User: How can a small helical binder grip a surface where greasy side chains lie among lysines and carboxylates? The target is bacterial RNA polymerase subunit sigma-70.

Target sequence: MAPQEFNQEFSDFIEAHKKIIFKVCNSYCSNPEDRKDLAQEIVFQIWKSFEKYNDKYKISTWIYRIALNVAISFYRHKKRRLENFTPINDSILEYAAPDENGNQLQLKTLHESIEKLDPLNRALMILYLDDNSYKEISEILGISESNVATKLNRIKQKLKQQLQKA

Starting minibinder: DVIRRLLRSLAERLRRFLRRIGAPPGDEDAFFGADVSEDDVYIFFSLYLRIRLARFLLGDDERDDARRRAAR

Co-folded model of the target and the binder:
């Protein structure tokens, strides 16, 4: 493949699948500069593997595997630099801002809930909420479908409990 | 009922957001059919994800039934 044809083919590929990249970046970074840095690193890692894609997985599964692995590594690197912080990124404050109807604390709790999950459980929740099957989640994260089901149920019960207290 | 209240509030916030930026109502495909900024993408997915989370907490996710069948 000529270099110019490869670059165009890769660019078209990224454009067709940018939603996955955006979803991962938005779930792991609230800071715009960090989101840009993470997106660039994800695109780079996809680029490195682009000719090696071999249809073992659906394209979306393959991209999620790369994107989440990069995002988790990026998150853990930032966490070590912040020393003993669990990063609690503020949710989008404008849209979590006071609702005159008195839902403020519960909305804040819900907005923060995903960011409070450890990086693997956060990935699990993101994948589930993006309509991936248990089998697909299992393939993306490298855990059993039974483990996916158990973890999702635990997250569900924990969050329901937290919202009742808020 | 708490979660149901939150879902209604999130849905209303999403509708207000889409009107403010002039985007069509609908799902993510409709949103990406519009010309939107990076900040708008961030806001959209934050609300979108929380709406889906609220639905998951309510147990209204049809996929729960499909996953139980697939796990057998």
């Amino acid at each position: 493949m000529a270099p110019q044809e490869f670059n165009q083919e890769f660019s078209d590929f990224i454009e067709a699948h940018k939603k996955i990249i955006f979803k991962v970046c938005n779930s792991y970074c609230s800071n715009p500069e960090d989101r840009k840095d993470l997106a660039q690193e994800i695109v780079f890692q996809i680029w490195k593997s682009f000719e090696k894609y071999n249809d073992k997985y659906k394209i979306s599964t393959w991209i999620y595997r790369i994107a989440l692995n990069v995002a988790i590594s990026f998150y853990r690197h930032k966490k070590r630099r912040l020393e003993n912080f669990t990063p609690i990124n503020d949710s989008i404050l404008e849209y979590a801002a006071p609702d005159e109807n008195g839902n403020q604390l519960q909305l804040k709790t819900l907005h923060e809930s995903i960011e409070k999950l450890d990086p693997l459980n956060r990935a699990l929740m993101i994948l589930y909420l993006d309509d991936n099957s248990y089998k697909e989640i299992s393939e993306i994260l490298g855990i059993s479908e039974s483990n996916v089901a158990t973890k999702l149920n635990r997250i569900k019960q924990k969050l329901k409990q937290q919202l009742q207290k808020a | 009922d708490v979660i149901r209240r939150l879902l209604r509030s999130l849905a209303e916030r999403l509708r207000r957001f889409l009107r403010r930026i002039g985007a069509p109502p609908g799902d993510e495909d409709a949103f990406f059919g519009a010309d939107v900024s990076e900040d708008d993408v961030y806001i959209f997915f934050s609300l979108y994800l929380r709406i889906r989370l609220a639905r998951f907490l309510l147990g209204d996710d049809e996929r729960d039934d499909a996953r139980r069948r697939a796990a057998r």

Model: It has to cover nonpolar patches while leaving charged groups access to water or a partner. All structures and binding effects described here come from computational prediction, not from experiments.

User: With the starting binder as the template, what does isoleucine in place of Val41 do?

Model: It is predicted to be neutral. Either side chain rests against target Phe22, and the extra carbon finds no new partner.

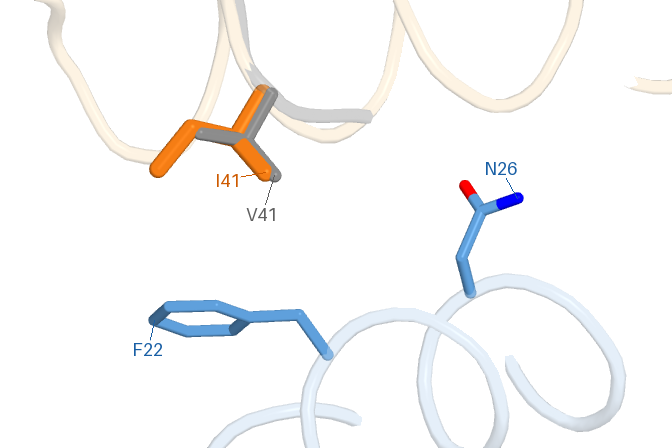
Isoleucine (orange) in place of Val41 (gray), with target Phe22 and Asn26 in blue. The close-ups each come from a single predicted structure, whose polar contacts are dashed; some don't hold up in repeat predictions, and the text doesn't count them.

User: And phenylalanine in place of Leu57?

Model: This candidate is predicted to bind far worse. The ring keeps leucine's contacts with target Lys156, Leu159 and Lys160 and adds Leu163, which binder Leu6 no longer touches. The bulkier side chain may be crowding its neighbors.

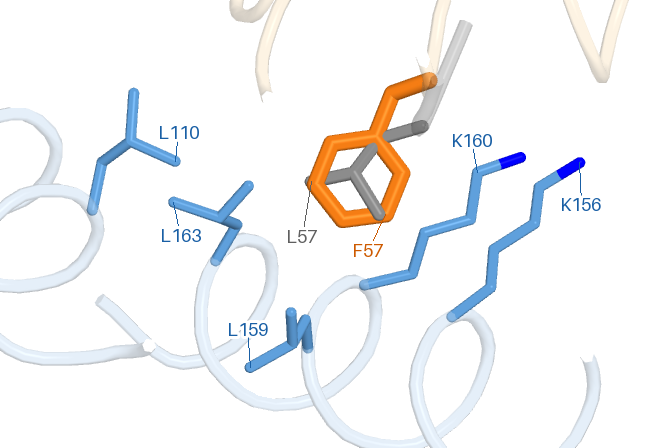
Phenylalanine in place of Leu57, with target Lys156, Leu159, Lys160 and Leu163.

User: What if that mutation comes with leucine in place of Ser46?

Model: The calculation strongly disfavors the pair. The template's Ser46 touches target Ile92, but this candidate cannot be placed reliably, so its contacts are unknown. Phe57 could account for the loss, leaving leucine's share unclear.

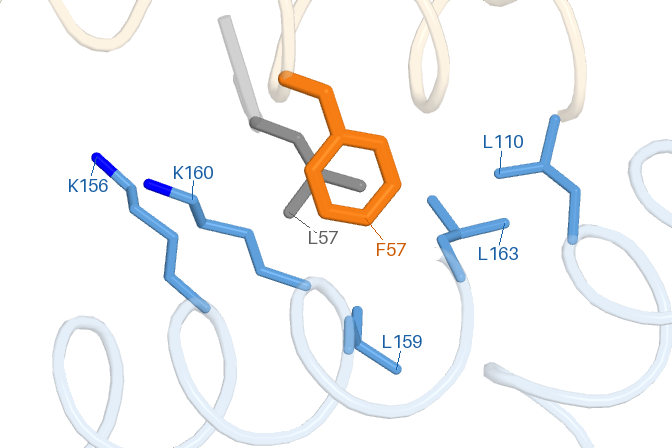
Phenylalanine in place of Leu57 in the double mutant, with target Lys156, Leu159 and Leu163.

User: How does glutamine in place of Arg50 fare?

Model: Predicted binding is about the same. Arginine lies against target Leu110 and His111, hydrogen-bonds to the His111 backbone and forms a salt bridge with Glu115. Glutamine only touches and hydrogen-bonds to His111, suggesting that the bridge is dispensable.

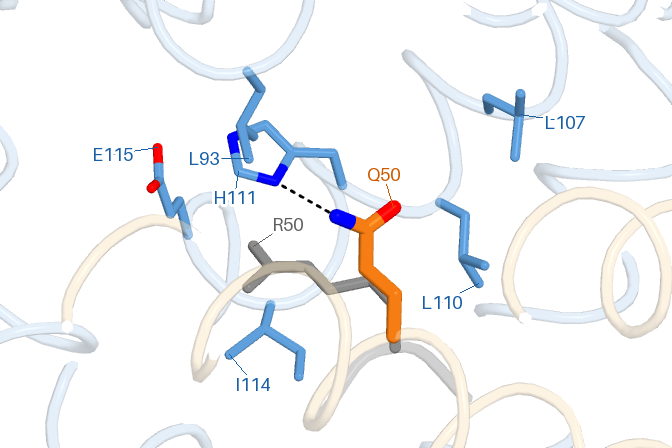
Glutamine in place of Arg50, with target Leu110, His111 and Glu115.

User: What about tyrosine in place of Glu28, with isoleucine in place of Leu49?

Model: Together they are predicted to be neutral. Tyrosine trades a salt bridge with target Lys23 for packing, leaves Lys19 and removes a negative charge near Asp130. Isoleucine keeps target Leu129 and exchanges Ile114 for Ile126. Gains and losses may cancel.

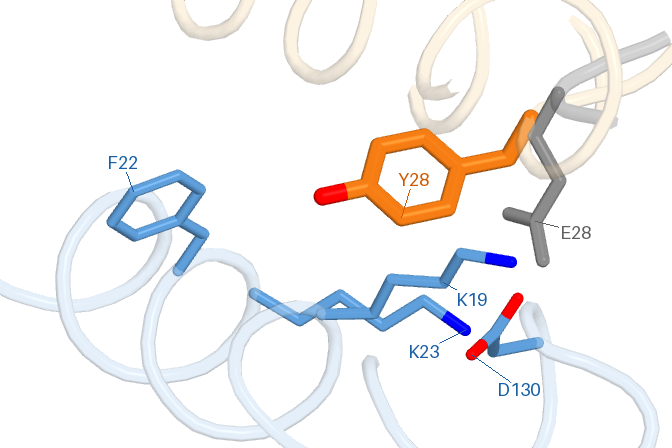
Tyrosine in place of Glu28, with target Lys19, Lys23 and Asp130.

User: And tyrosine in place of Arg50, with lysine in place of Arg63?

Model: Little change in affinity is expected. Tyrosine loses the bridge to target Glu115, but spreads from Leu110 and His111 onto Ile88, Ile92, Leu107 and Ile114, and hydrogen-bonds to His111. Neither residue at binder position 63 has a consistent partner.

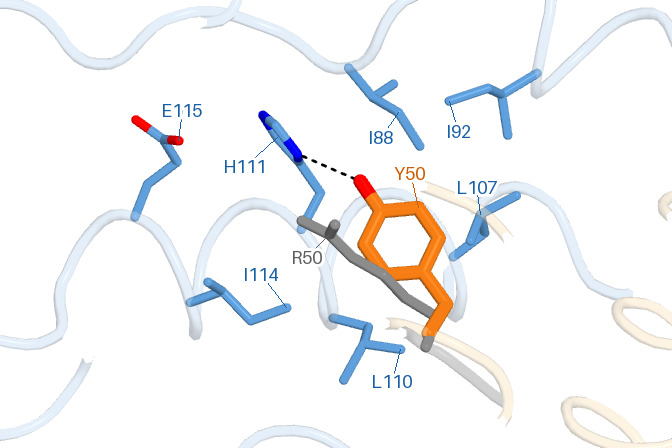
Tyrosine in place of Arg50 in the double mutant, with target Ile88, Ile92, His111 and Ile114.

User: What does tyrosine in place of Arg50 do alone?

Model: It is again predicted to be neutral. The ring makes the same broad contacts, so touching more of the target does not by itself improve the prediction.

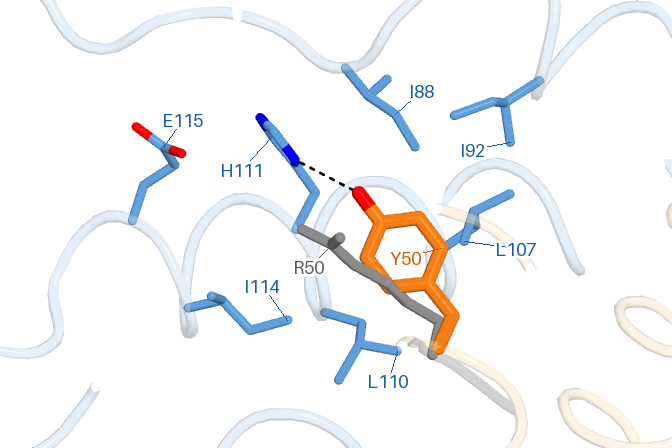
Tyrosine in place of Arg50, with target Leu107, Leu110, His111 and Glu115.

User: How about glutamate in place of Asp61?

Model: The calculation has no clear preference. The longer side chain keeps the charge and, like aspartate in this template, makes no lasting contact with the target.

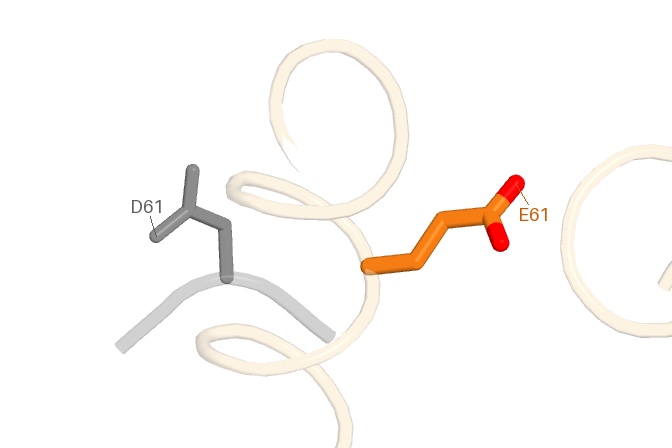
Glutamate in place of Asp61, with the old binder overlaid on the new pose and no target residue near enough to draw.

User: What of methionine in place of Phe45, plus valine in place of Tyr48?

Model: This candidate is predicted to bind about equally well. Methionine covers target Phe22 and Lys23 as the ring does, plausibly as a flexible nonpolar substitute. Binder position 48 has no steady partner before or after.

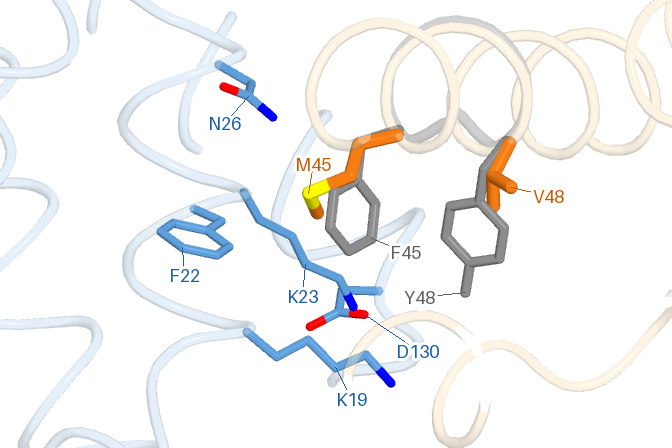
Methionine in place of Phe45 and valine in place of Tyr48, with target Phe22, Lys23 and Asp130.

User: And serine in place of Glu28, with isoleucine in place of Phe32?

Model: Affinity is expected to hold steady. Serine gives up glutamate's contacts, including the bridge to target Lys23, while isoleucine keeps target Lys19 but loses Lys18 and Phe22. The binder's second helix seems tolerant at these positions.

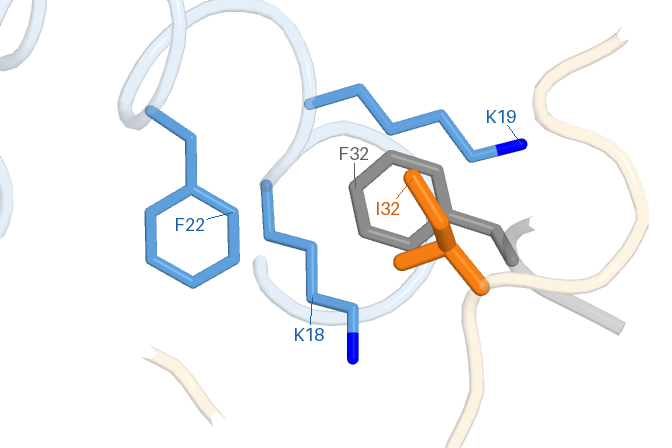
Isoleucine in place of Phe32, with target Lys18, Lys19 and Phe22.

User: What happens with arginine in place of Tyr42 and alanine in place of Arg52?

Model: They are predicted to impair binding severely, and no trustworthy arrangement emerges. In the template, Tyr42 meets target Asn26, Ser30 and Arg35, while Arg52 hydrogen-bonds to the target's Leu129 backbone and pairs with Asp131. The new arginine might repel Arg35, and alanine cannot make those polar bonds, but neither effect is isolated.

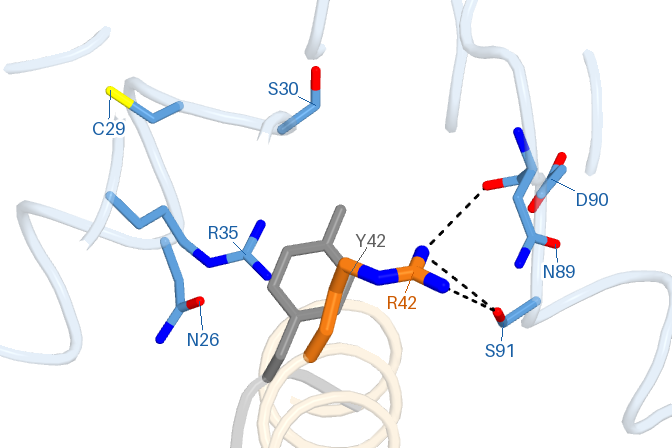
Arginine in place of Tyr42, with target Asn26, Ser30 and Arg35.

User: How about lysine in place of both Leu10 and Leu47?

Model: This is expected to reduce affinity sharply. Leu10 sits against target Leu107, and Leu47 only grazes target His111. Charges here may disturb nonpolar packing or the binder's fold, though the modelled complex is too uncertain to tell.

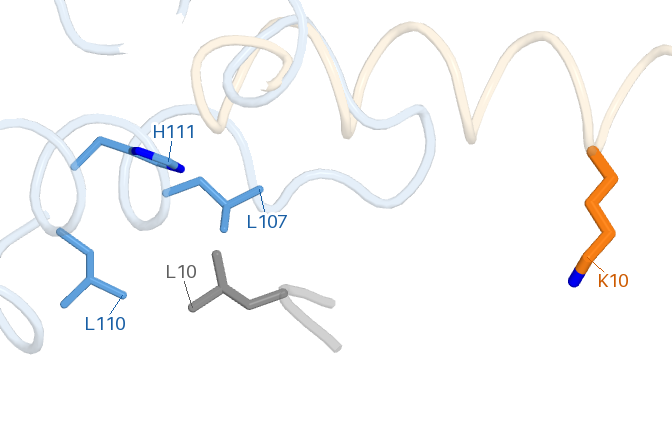
Lysine in place of Leu10, overlaid on the template's pose, with target Leu107, Leu110 and His111.

User: And aspartate in place of Phe56?

Model: The mutation is predicted to be neutral. Phenylalanine contacts target Met125, Tyr128, Leu152 and Lys156. Aspartate leaves Met125 and Leu152 but hydrogen-bonds to Tyr128 and forms a salt bridge with Lys156, which may compensate.

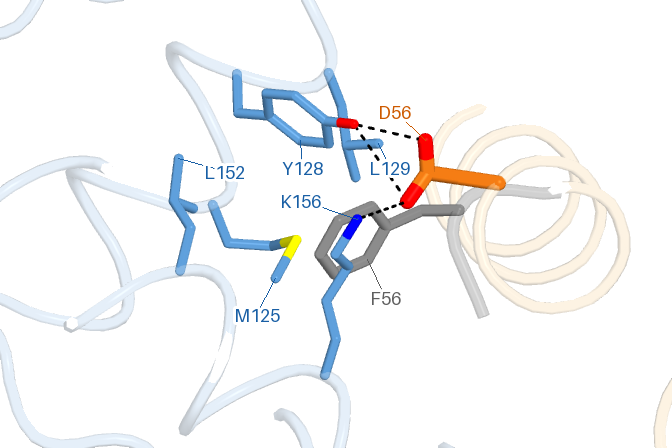
Aspartate in place of Phe56, with target Met125, Tyr128, Leu152 and Lys156.

User: What does tyrosine in place of Phe45 do?

Model: It is predicted to improve binding, and this candidate becomes the template. The ring keeps target Phe22 and Lys23 and also reaches Asn26. A hydroxyl may suit that polar rim, although no hydrogen bond from it is modelled.

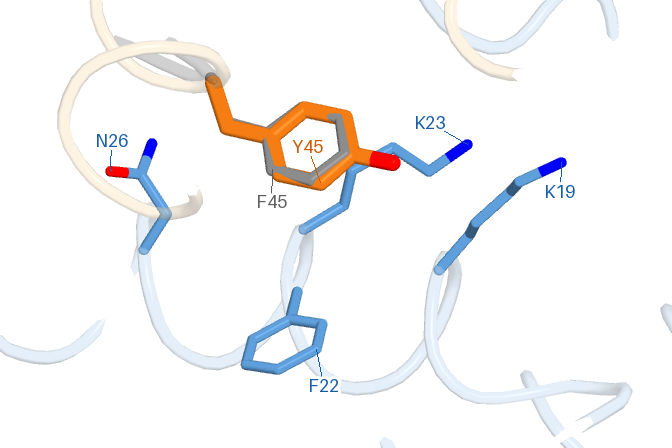
Tyrosine in place of Phe45, with target Phe22, Lys23 and Asn26.

User: On that template, what about alanine in place of Arg63?

Model: Predicted binding is essentially unchanged, so arginine stays. Here it hydrogen-bonds to target Tyr128, and alanine loses that bond at no evident cost.

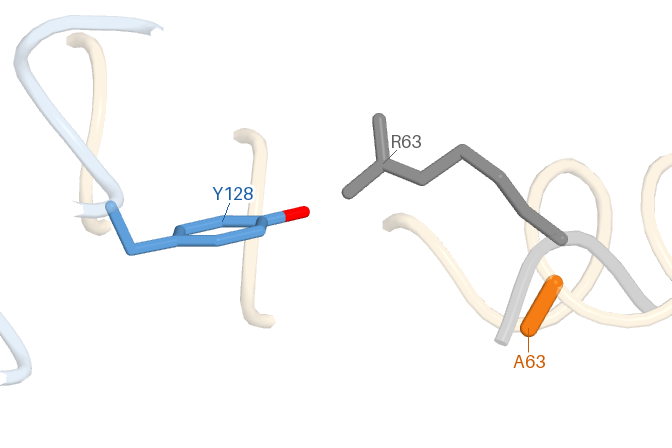
Alanine in place of Arg63, with target Tyr128.

User: And phenylalanine in place of Leu49, with tryptophan in place of Phe56?

Model: The pair is favored by the calculation, and both join Tyr45 in the template. Where Leu49 only brushes target Ser27 and Leu129, phenylalanine lies against Lys23, Ile126, Leu129 and Asp130. Tryptophan trades target Met125 for Leu129 and Ile155, keeping Tyr128, Leu152 and a backbone hydrogen bond with Lys156. The larger rings probably fill this surface better, but neither can be credited alone.

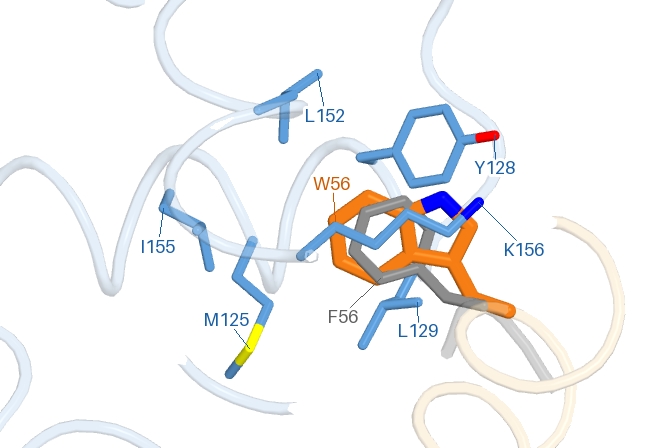
Tryptophan in place of Phe56, with target Tyr128, Leu129, Leu152, Ile155 and Lys156.

User: How does tryptophan in place of Arg13 fare?

Model: It is predicted to be neutral and is not kept. Both residues touch target Ala96 and Leu107. Tryptophan adds Ile92 but forfeits the hydrogen bond to the Ala97 backbone, perhaps an even exchange.

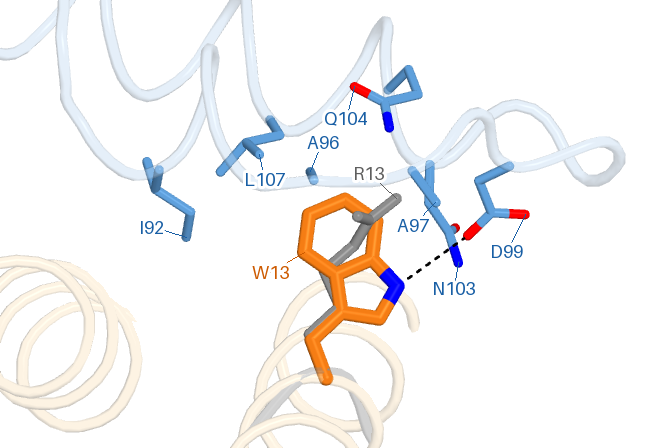
Tryptophan in place of Arg13, with target Ile92, Ala96, Ala97 and Leu107.

User: What about tryptophan in place of Tyr45, with phenylalanine in place of Ser46?

Model: This candidate is predicted to bind worse. Tryptophan keeps target Lys23 but loses Phe22 and Asn26, while phenylalanine adds target Ile88 to serine's contact with Ile92. Adjacent bulky rings may fit poorly, though either mutation could be responsible.

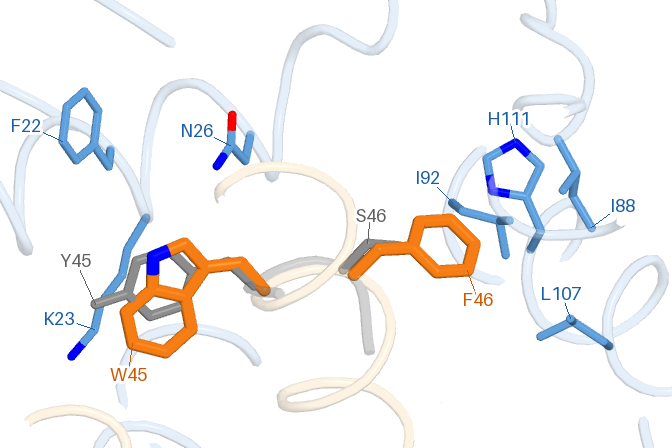
Tryptophan in place of Tyr45 and phenylalanine in place of Ser46, with target Phe22, Lys23, Asn26, Ile88 and Ile92.

User: Which design comes out best overall?

Model: The template carrying Tyr45, Phe49 and Trp56, which is predicted to bind far better than the starting binder.

Its sequence: DVIRRLLRSLAERLRRFLRRIGAPPGDEDAFFGADVSEDDVYIFYSLYFRIRLARWLLGDDERDDARRRAAR

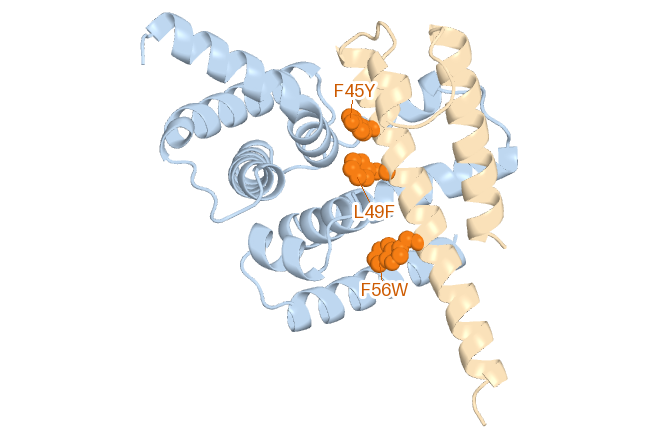
The final complex, with the target pale blue, the binder pale orange and the mutated side chains as orange spheres.

User: What does this target want from a binder?

Model: The predictions favor an interface built mainly on the binder's third helix. They prefer tyrosine at 45 against target Phe22, Lys23 and Asn26, and phenylalanine at 49 together with tryptophan at 56 around target Leu129. Binder Leu53 and Leu57 continue the nonpolar strip over target Leu159, while Leu6 and Leu10 on the first helix cover target Leu107.

They also favor keeping binder Tyr42 with Arg52, and Leu10 with Leu47, although that evidence comes from paired mutations. Binder positions 13, 28, 32, 41, 48, 50, 61 and 63 accept the substitutions tried without gain. The changes to avoid, by the calculation, are phenylalanine at 57, lysines at both 10 and 47, arginine at 42 with alanine at 52, and tryptophan at 45 with phenylalanine at 46.